The starting design was a 74-residue helical minibinder set against a DUF4426 domain-containing protein, which it touched mainly through its first and third helices. Nothing was tested at the bench: the structures and all effects on binding are computed predictions.

Target sequence: MVAGFLTTAARAEQMVRYGDYQIHYIAFPSTFLQPEVAKALNIRRSKGIGVINVSVRKERPDGTTEPVSALVKGTATNQVEQQRVLDFQRVEERGGAYSLAQFLFTEGDPLRMDLEVWAEPGGRPFTVTFSTSLYPE

Starting binder sequence: SYIAEAFNLLAQAQSLVKSGKPELLPEVVEEMEEVIEEFEEEAGDDEEDEEREEVLRALYNQLMQMVRAAEAAQ

Computed backbone of the complex, before any changes:
């Protein structure tokens, strides 16, 4: 059993693997966050603002994982094929990074997210595509 | 990153509640507690780490509110 795999995979259907890399992603309405959390993360709490968080981990041969400071870019496309660029902000922490983007949504309307993730400088990006429909809290 | 992991865990907890699977919340709580313990082992007393601790505690408190609500519904 690879412990780093199973800490999120069994409950989160929001992970894609490319070789030794795990790309974890999740989208939710900004109003889900308590005001203090949103403020600390520089997220505007609003009924029409969603948040997408992306983080990357790399598996090691011993079964552990380590965080990767990755570059993330992406777009959100609505049902009438209007496309908007997701403005990801990379937040550096000790031993890793994560990427957040805030985006506009209309309650219940699906958005298709198309992400590119660079886990290595100068390499080819990994692609992640998913759809989400959000409801304000 | 500790905040990213805690953030993801809180979002997973919401997904579990919304999909009618609150019985899995204790596993999420255990993972969140591990994240916080690892942070506390590495954290110093500087301002940056104090701010991170405040964010992590707010995330944990929000998770525990969800757990208590799920327990009250049983």
């Amino acid at each position: 059993m690879v412990a780093g795999f199973l800490t999120t995979a069994a409950r989160a259907e929001q992970m894609v693997r490319y070789g030794d890399y795990q790309i974890h992603y999740i989208a939710f309405p900004s109003t889900f966050l308590q005001p203090e959390v949103a403020k600390a993360l520089n997220i505007r709490r609003s009924k029409g603002i969603g948040v997408i968080n992306v983080s990357v981990r790399k598996e090691r041969p011993d079964g552990t994982t380590e965080p990767v400071s990755a570059l993330v870019k992406g777009t959100a496309t609505n049902q009438v094929e209007q496309q908007r660029v997701l403005d990801f902000q990379r937040v550096e922490e000790r031993g890793g990074a994560y990427s957040l983007a805030q985006f506009l949504f209309t309650e219940g309307d699906p958005l298709r997210m198309d992400l590119e993730v660079w886990a290595e400088p100068g390499g080819r990006p990994f692609t992640v595509t998913f759809s989400t429909s959000l409801y304000p809290e | 990153s500790y905040i990213a992991e805690a953030f993801n865990l809180l979002a997973q907890a919401q997904s579990l509640v919304k999909s009618g699977k609150p019985e899995l919340l204790p596993e999420v709580v255990e993972e969140m507690e591990e994240v916080i313990e690892e942070f506390e082992e590495e954290a110093g007393d500087d301002e940056e780490d104090e701010e991170r601790e405040e964010v992590l505690r707010a995330l944990y408190n929000q998770l525990m509110q969800m757990v208590r609500a799920a327990e009250a519904a049983q």

On binder helix 1, F7 sat among target F28, L33, L41, N53 and L100, while L10 and Q14 rested on target F32. The binder's N-terminus lay along target E93 and Y98. On helix 3, V55, A58 and L59 covered target V37 and A40, and Q62 hydrogen-bonded to the backbone of target F32 and Q34. Each mutant was compared with the parent sequence, meaning the best design up to that point. Mutations always refer to binder residues.

L10->K + L59->M was predicted to be deleterious. The leucines had packed against target F32 and V37, respectively, and without them the binder could not be placed reliably. A charged lysine on a hydrophobic patch is a plausible cause, although the two mutations were not separated. The parent sequence stayed.

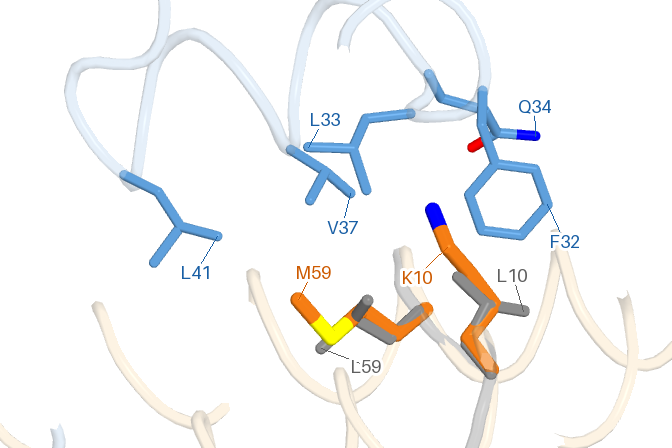
L10->K + L59->M laid onto the parent's pose near target F32 and V37, with old side chains gray, new ones orange and target residues blue. These views use one predicted model apiece and draw its polar contacts as dashes; the description keeps to bonds found in a majority of the models.

L24->I was predicted to be neutral and was not kept. On helix 2, the leucine had no stable contact with the target, and the isoleucine only grazed target A10. Binder Y2 and I3 lost backbone hydrogen bonds to target E93 and binder Q12 reached target R11, with no evident net effect.

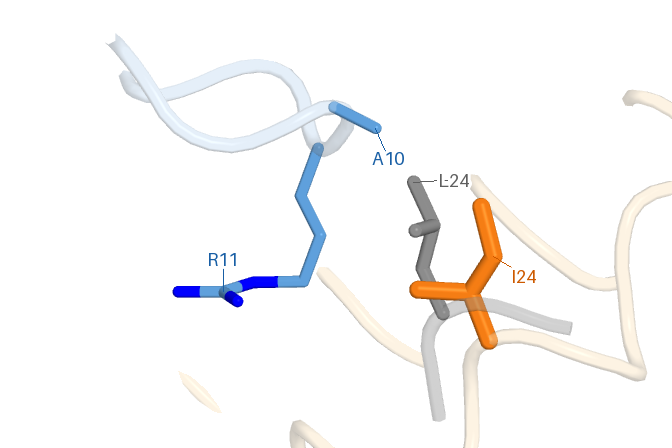
L24->I beside target A10 and R11.

R52->Q outperformed in silico and became the parent sequence. The helix 3 arginine had packed on target E93, but its positive charge lay close to target R94. Glutamine kept the packing and hydrogen-bonded to both E93 and the R94 backbone, while the binder's N-terminus gained contacts with target R94 and G95. Trading charge repulsion for hydrogen bonds probably explains the gain.

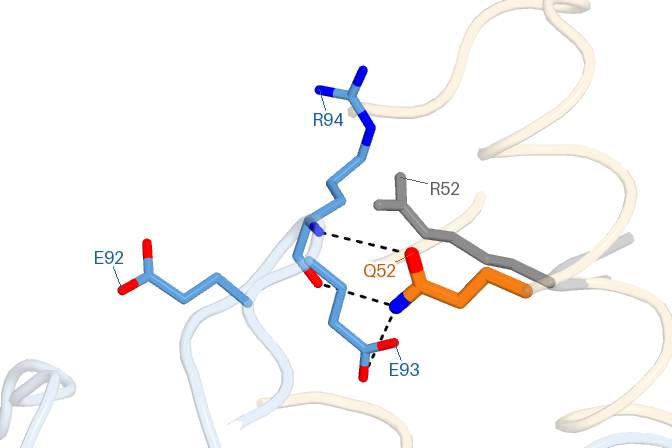
R52->Q with target E92, E93 and R94.

A11->E + D49->P was expected to hurt and was dropped. Glutamate still touched target I26, as alanine had, but brought a charge to that nonpolar side chain. Proline gave up the aspartate's salt bridge to target R94 and may have strained helix 3. Either could account for the loss.

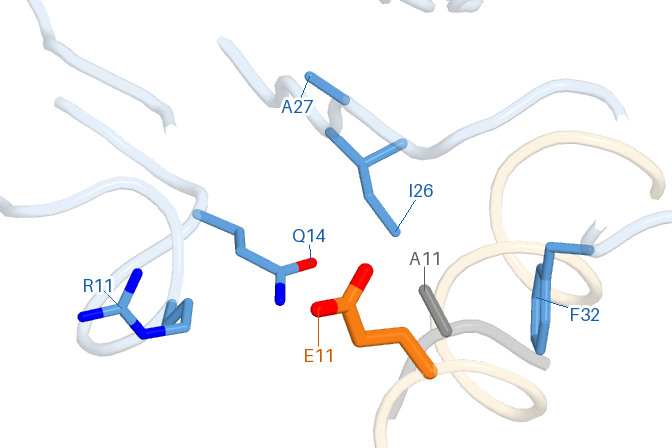
A11->E among target R11, Q14, I26 and F32.

S1->M + S15->L + L59->G + Q65->W was predicted to bind much more weakly and was set aside. Methionine lost the serine's hydrogen bonds to target E93 and G95, glycine nearly abandoned target V37, and tryptophan lost the hydrogen bond to target Q34. Leucine 15 found new packing on target Q14 and I26, but the binder moved, and the blame cannot be assigned to one mutation.

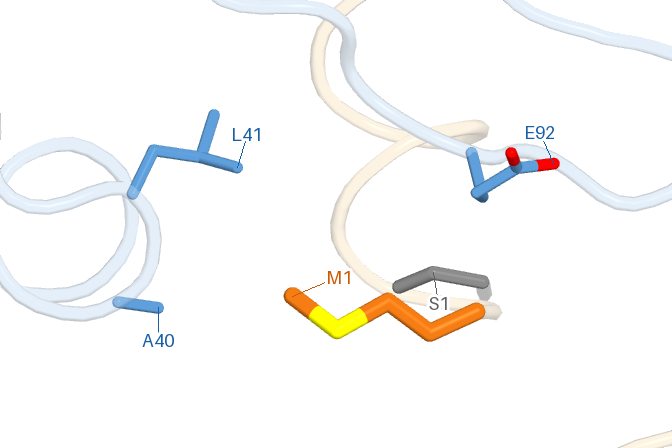
S1->M near target A40, L41 and E92, with the old binder laid onto the new pose.

With Q14->Y, the modelled interaction got stronger, and the mutation was carried forward. Glutamine had touched target F32 and hydrogen-bonded to target E137. Tyrosine gave up that bond but spread over target I26, F28, P29 and F32, and as the binder repositioned, its F7 reached target Y98. A broad aromatic ring appears to suit this nonpolar surface better than an amide.

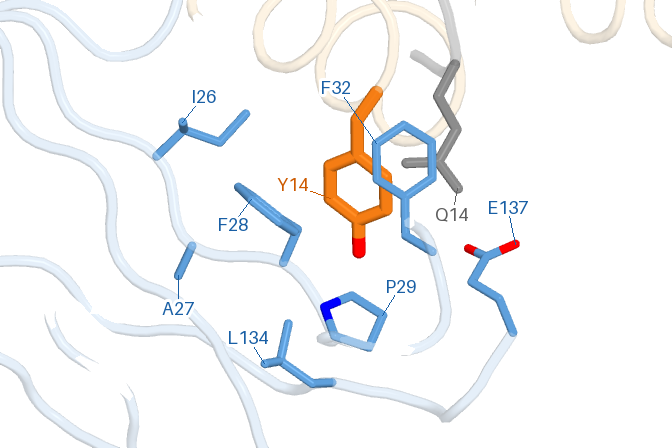
Q14->Y with target I26, F28, P29, F32 and E137.

Y14->E underperformed in silico, so tyrosine remained. Glutamate held on to target F32 alone, the pose changed, and binder F7 slipped off target Y98 and L100. The smaller, charged side chain presumably could not replace the ring's hydrophobic coverage.

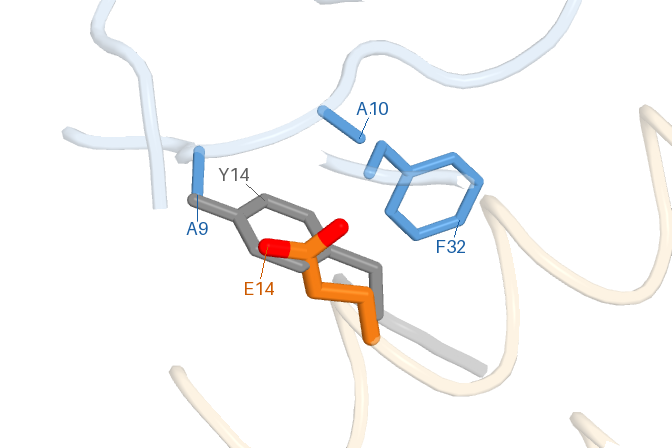
Y14->E near target A9, A10 and F32, with the old binder laid onto the new pose.

N8->S + Q65->M made no appreciable difference to predicted binding and was not adopted. Serine, like asparagine, only brushed target N53 and S55. Methionine replaced a hydrogen bond to target Q34 with packing on the same residue, which suggests that this bond was not essential.

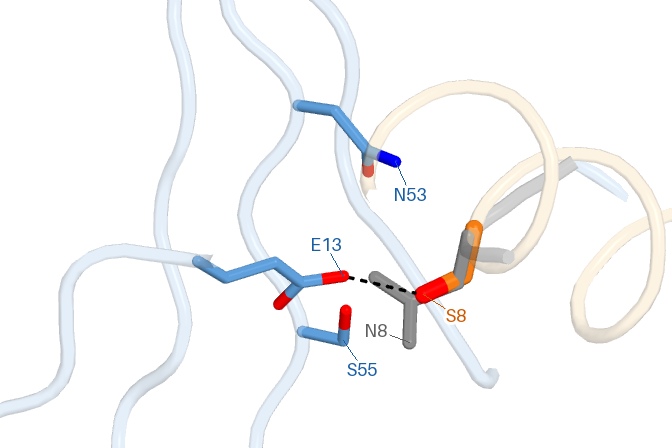
N8->S facing target E13, N53 and S55.

F7->I was predicted to bind more weakly and was discarded. Isoleucine kept target F28, L41 and N53 but lost the ring's contacts with target I43, Y98 and L100. The binder shifted, and its Y14 came off target F28. Hydrophobicity alone was apparently not enough; the pocket seemed to need phenylalanine's size and reach.

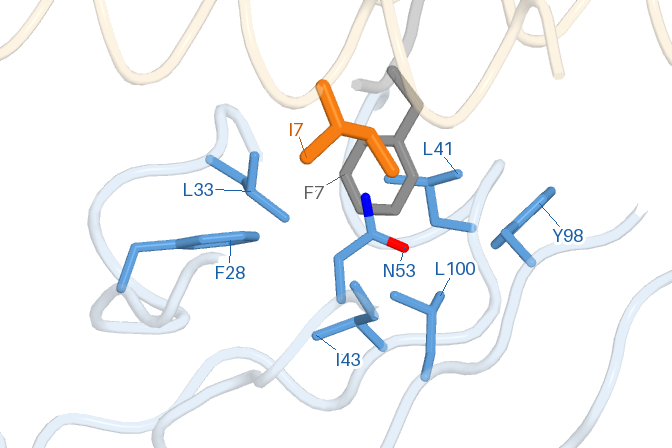
F7->I among target F28, L41, I43, N53, Y98 and L100.

I3->K + A4->L + F7->Y + L10->F was predicted to be strongly deleterious, leaving the parent sequence in place. Lysine lost the packing on target E93, and leucine 4 stayed on target Y98 but lost a backbone hydrogen bond to E93. Tyrosine lost target I43, Y98 and L100, although phenylalanine 10 added target L33. The tyrosine hydroxyl may fit the pocket poorly, but this mutant did not isolate it.

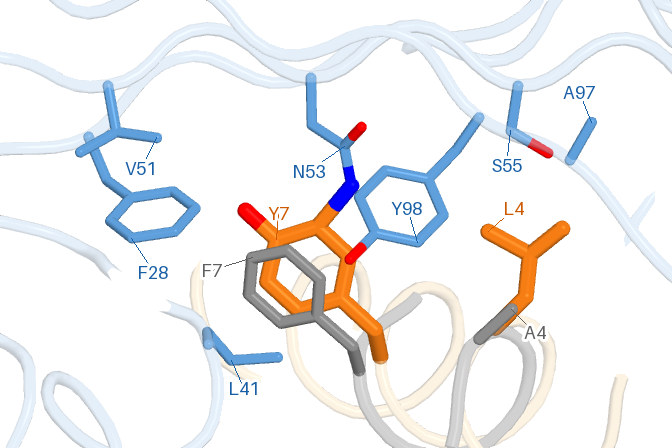
F7->Y and A4->L with target F28, L41, N53 and Y98.

E5->I performed about as well as the parent sequence in silico and was not retained. The glutamate's salt bridge to target R57 disappeared, and isoleucine made no lasting contact. That ion pair seemingly contributed little, as is common where water competes for the charges.

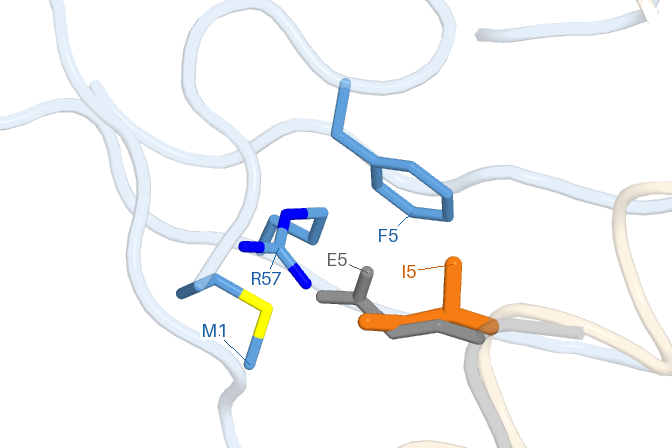
E5->I near target M1, F5 and R57.

N8->Q + Q12->E was predicted to be beneficial and became the parent sequence. Where asparagine had hardly reached the target, the longer glutamine hydrogen-bonded to target N53. Glutamate 12 turned a hydrogen bond with target R11 into a salt bridge and packed on target I26, and binder E34 picked up target F5. Both mutations plausibly improved the polar match along helix 1, but their shares are unknown.

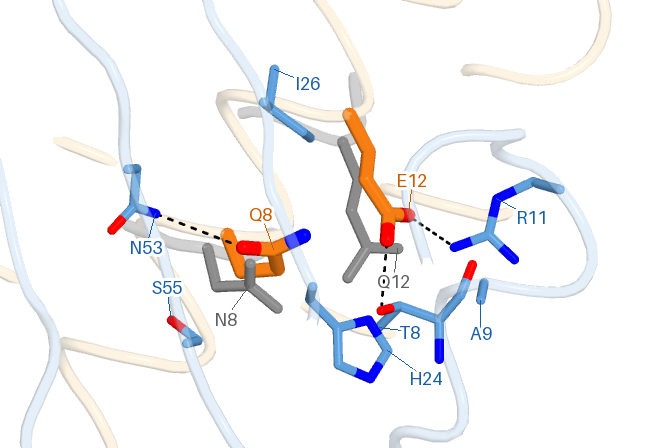
N8->Q + Q12->E with target R11, H24, I26, N53 and S55.

Y14->E, tried on this new background, was expected to hurt greatly and was rejected. Contacts with target F28 and P29 vanished, and the carboxylate now sat near the like charge of target E137. The binder moved, pulling its F7 away from target I43 and Y98. Repulsion may have compounded the lost packing.

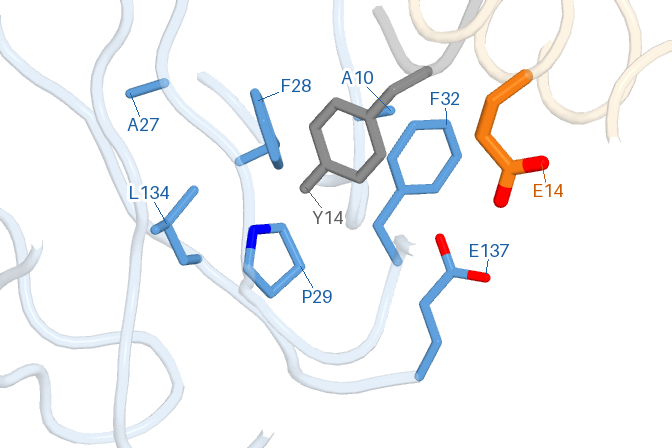
Y14->E with target F28, P29, F32 and E137.

For F7->Y + Y14->L + L59->Q + M66->I, the modelled interaction got far weaker, and the parent sequence stood. No dependable pose emerged, so there were no new contacts to interpret. Binder F7 had filled the pocket, Y14 and M66 had covered target F32, and L59 had lightly touched target V37 and L41. Altering so much of the hydrophobic face at once was probably too disruptive.

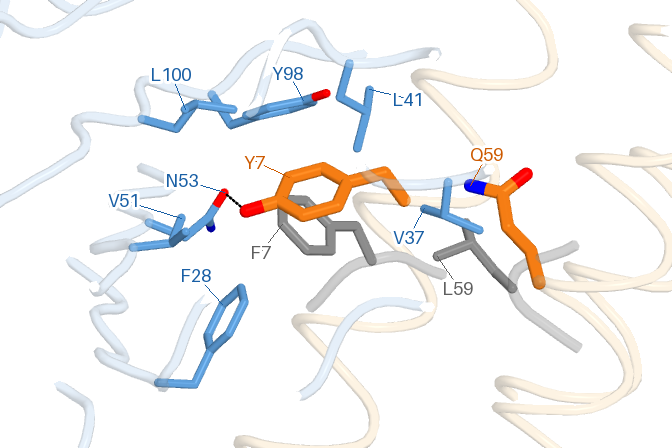
F7->Y and L59->Q with target F28, V37, L41, Y98 and L100.

E12->Q + E27->M + A58->H + N61->S underperformed in silico and went no further. Glutamine 12 lost both the salt bridge to target R11 and the packing on target I26, and methionine 27 lost a faint contact with R11. Histidine added a hydrogen bond to target Q34, which serine just touched, and the pose shifted. Removing acidic side chains near R11 is one possible explanation.

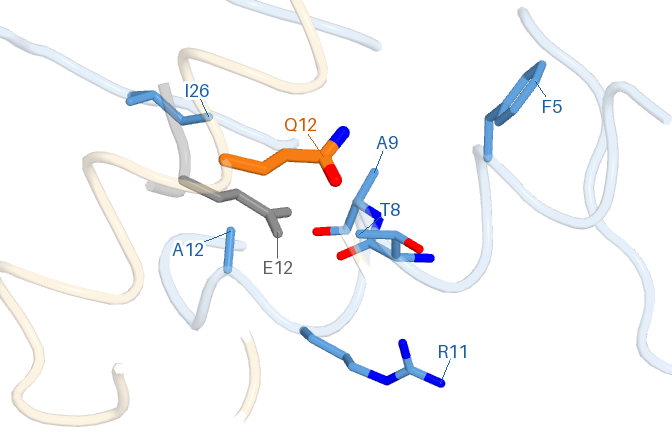
E12->Q near target F5, R11 and I26.

L10->V was predicted to be deleterious, and leucine was kept. Valine still packed on target F32, while binder F7 lost target I43 and other small contacts came and went. The contacts do not clearly explain the result, though the shorter, beta-branched valine may cover F32 less well and is less favorable in a helix.

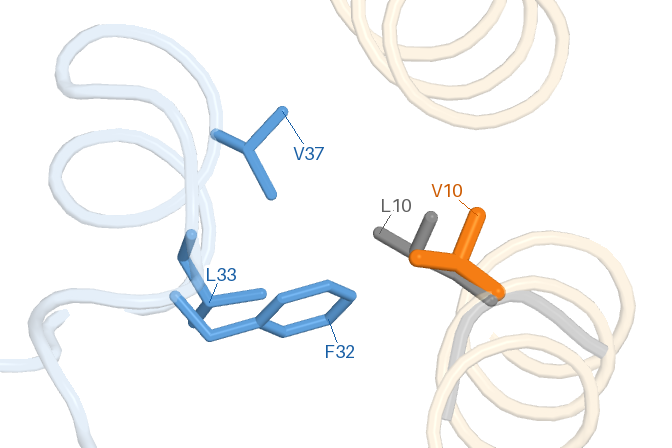
L10->V with target F32, L33 and V37.

I3->L + E5->G + E34->D + E38->Q was expected to hurt and was not taken forward. Leucine sat more firmly on target L41 and E93, but glycine lost target V2, L6 and R57. Aspartate 34 and glutamine 38 both left target F5, the latter touching target M1 instead. Since E5->I had been neutral, lost packing or glycine's flexibility seems a likelier cause than the missing salt bridge.

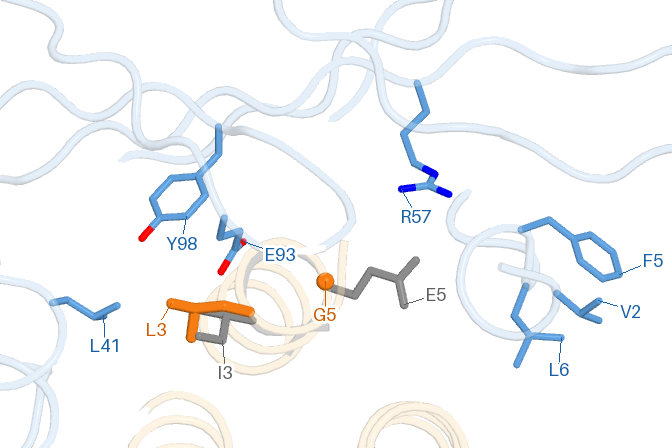
I3->L and E5->G with target V2, L6, L41, R57 and E93.

V35->F was predicted to bind more weakly and was dropped. The helix 2 valine had packed on target F5, whereas phenylalanine found no stable partner. Binder E34 also lost F5, and binder F7 and E12 lost target I43 and I26, despite a new salt bridge from binder E27 to target R11. The larger ring may have disturbed how the helices sat.

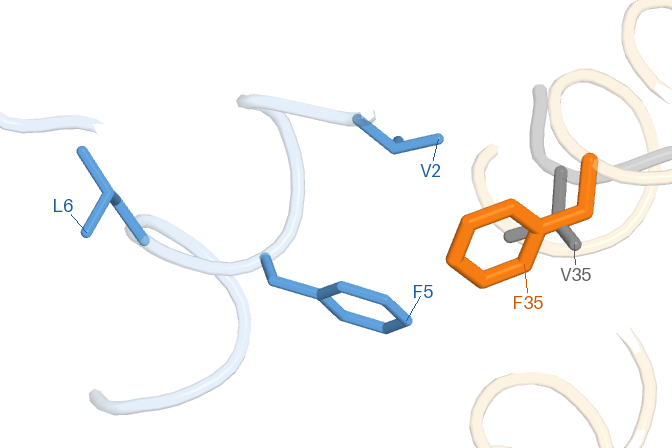
V35->F near target V2, F5 and L6.

A11->G + E50->K + V55->L + Q65->D outperformed in silico and was adopted. Leucine 55 extended the valine's packing on target A40 to target L41, and aspartate preserved the hydrogen bond to target Q34. Glycine loosened the contacts with target I26 and F28, and position 50 stayed clear of the target. Binder I3 gained target Y98, while a few contacts elsewhere were lost. The added hydrophobic reach at 55 is an attractive explanation, but no mutant tested it alone.

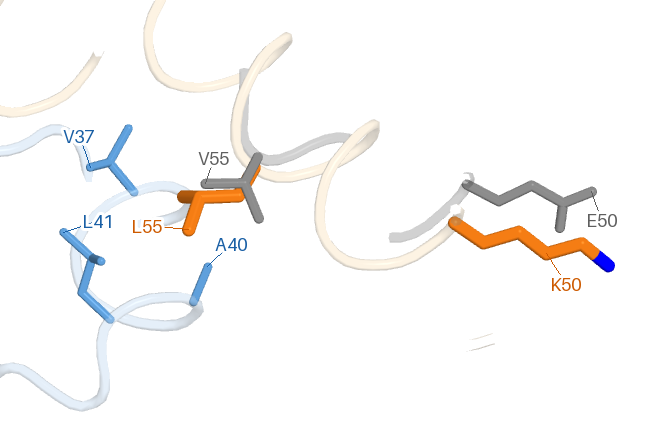
V55->L and E50->K with target V37, A40 and L41.

That mutant was the best design overall, with a confidently modelled interface and much tighter predicted binding than the start. It carried N8->Q + A11->G + Q12->E + Q14->Y + E50->K + R52->Q + V55->L + Q65->D.

Final binder sequence: SYIAEAFQLLGEAYSLVKSGKPELLPEVVEEMEEVIEEFEEEAGDDEEDKEQEELLRALYNQLMDMVRAAEAAQ

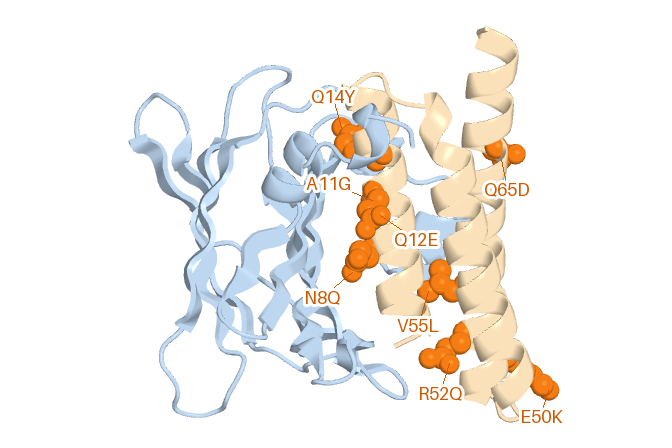
The whole final complex, with the target pale blue, the binder pale orange and side chains that differ from the start as orange spheres.

For this target, the predictions favor a hydrophobic core on binder helix 1: phenylalanine at 7 in the pocket of target F28, L41, Y98 and L100, leucine at 10 on target F32, and tyrosine at 14 across target F28, P29 and F32. On helix 3, the best model had nonpolar L55 on target A40 and L41 and M66 on target F32, with Q62 hydrogen-bonding to the target backbone between them.

Around that core, the predictions favor well-matched polar groups. Neutral glutamine was preferred to arginine at binder 52, near target R94, although its contacts were not prominent in the final model. Glutamine at 8, which ended up bonding to target H24 and S55, was favored jointly with glutamate at 12. Acidic binder D46 and D49 paired with target R94, and binder K18 with target E137, while positions 5, 24 and 65 tolerated some change. The predictions argue against smaller side chains at binder 7 or 10, an acid at 14 and a bulky ring at 35. Less certainly, because these changes came only in combinations, they also discourage tyrosine at 7 and replacing the leucine at 59.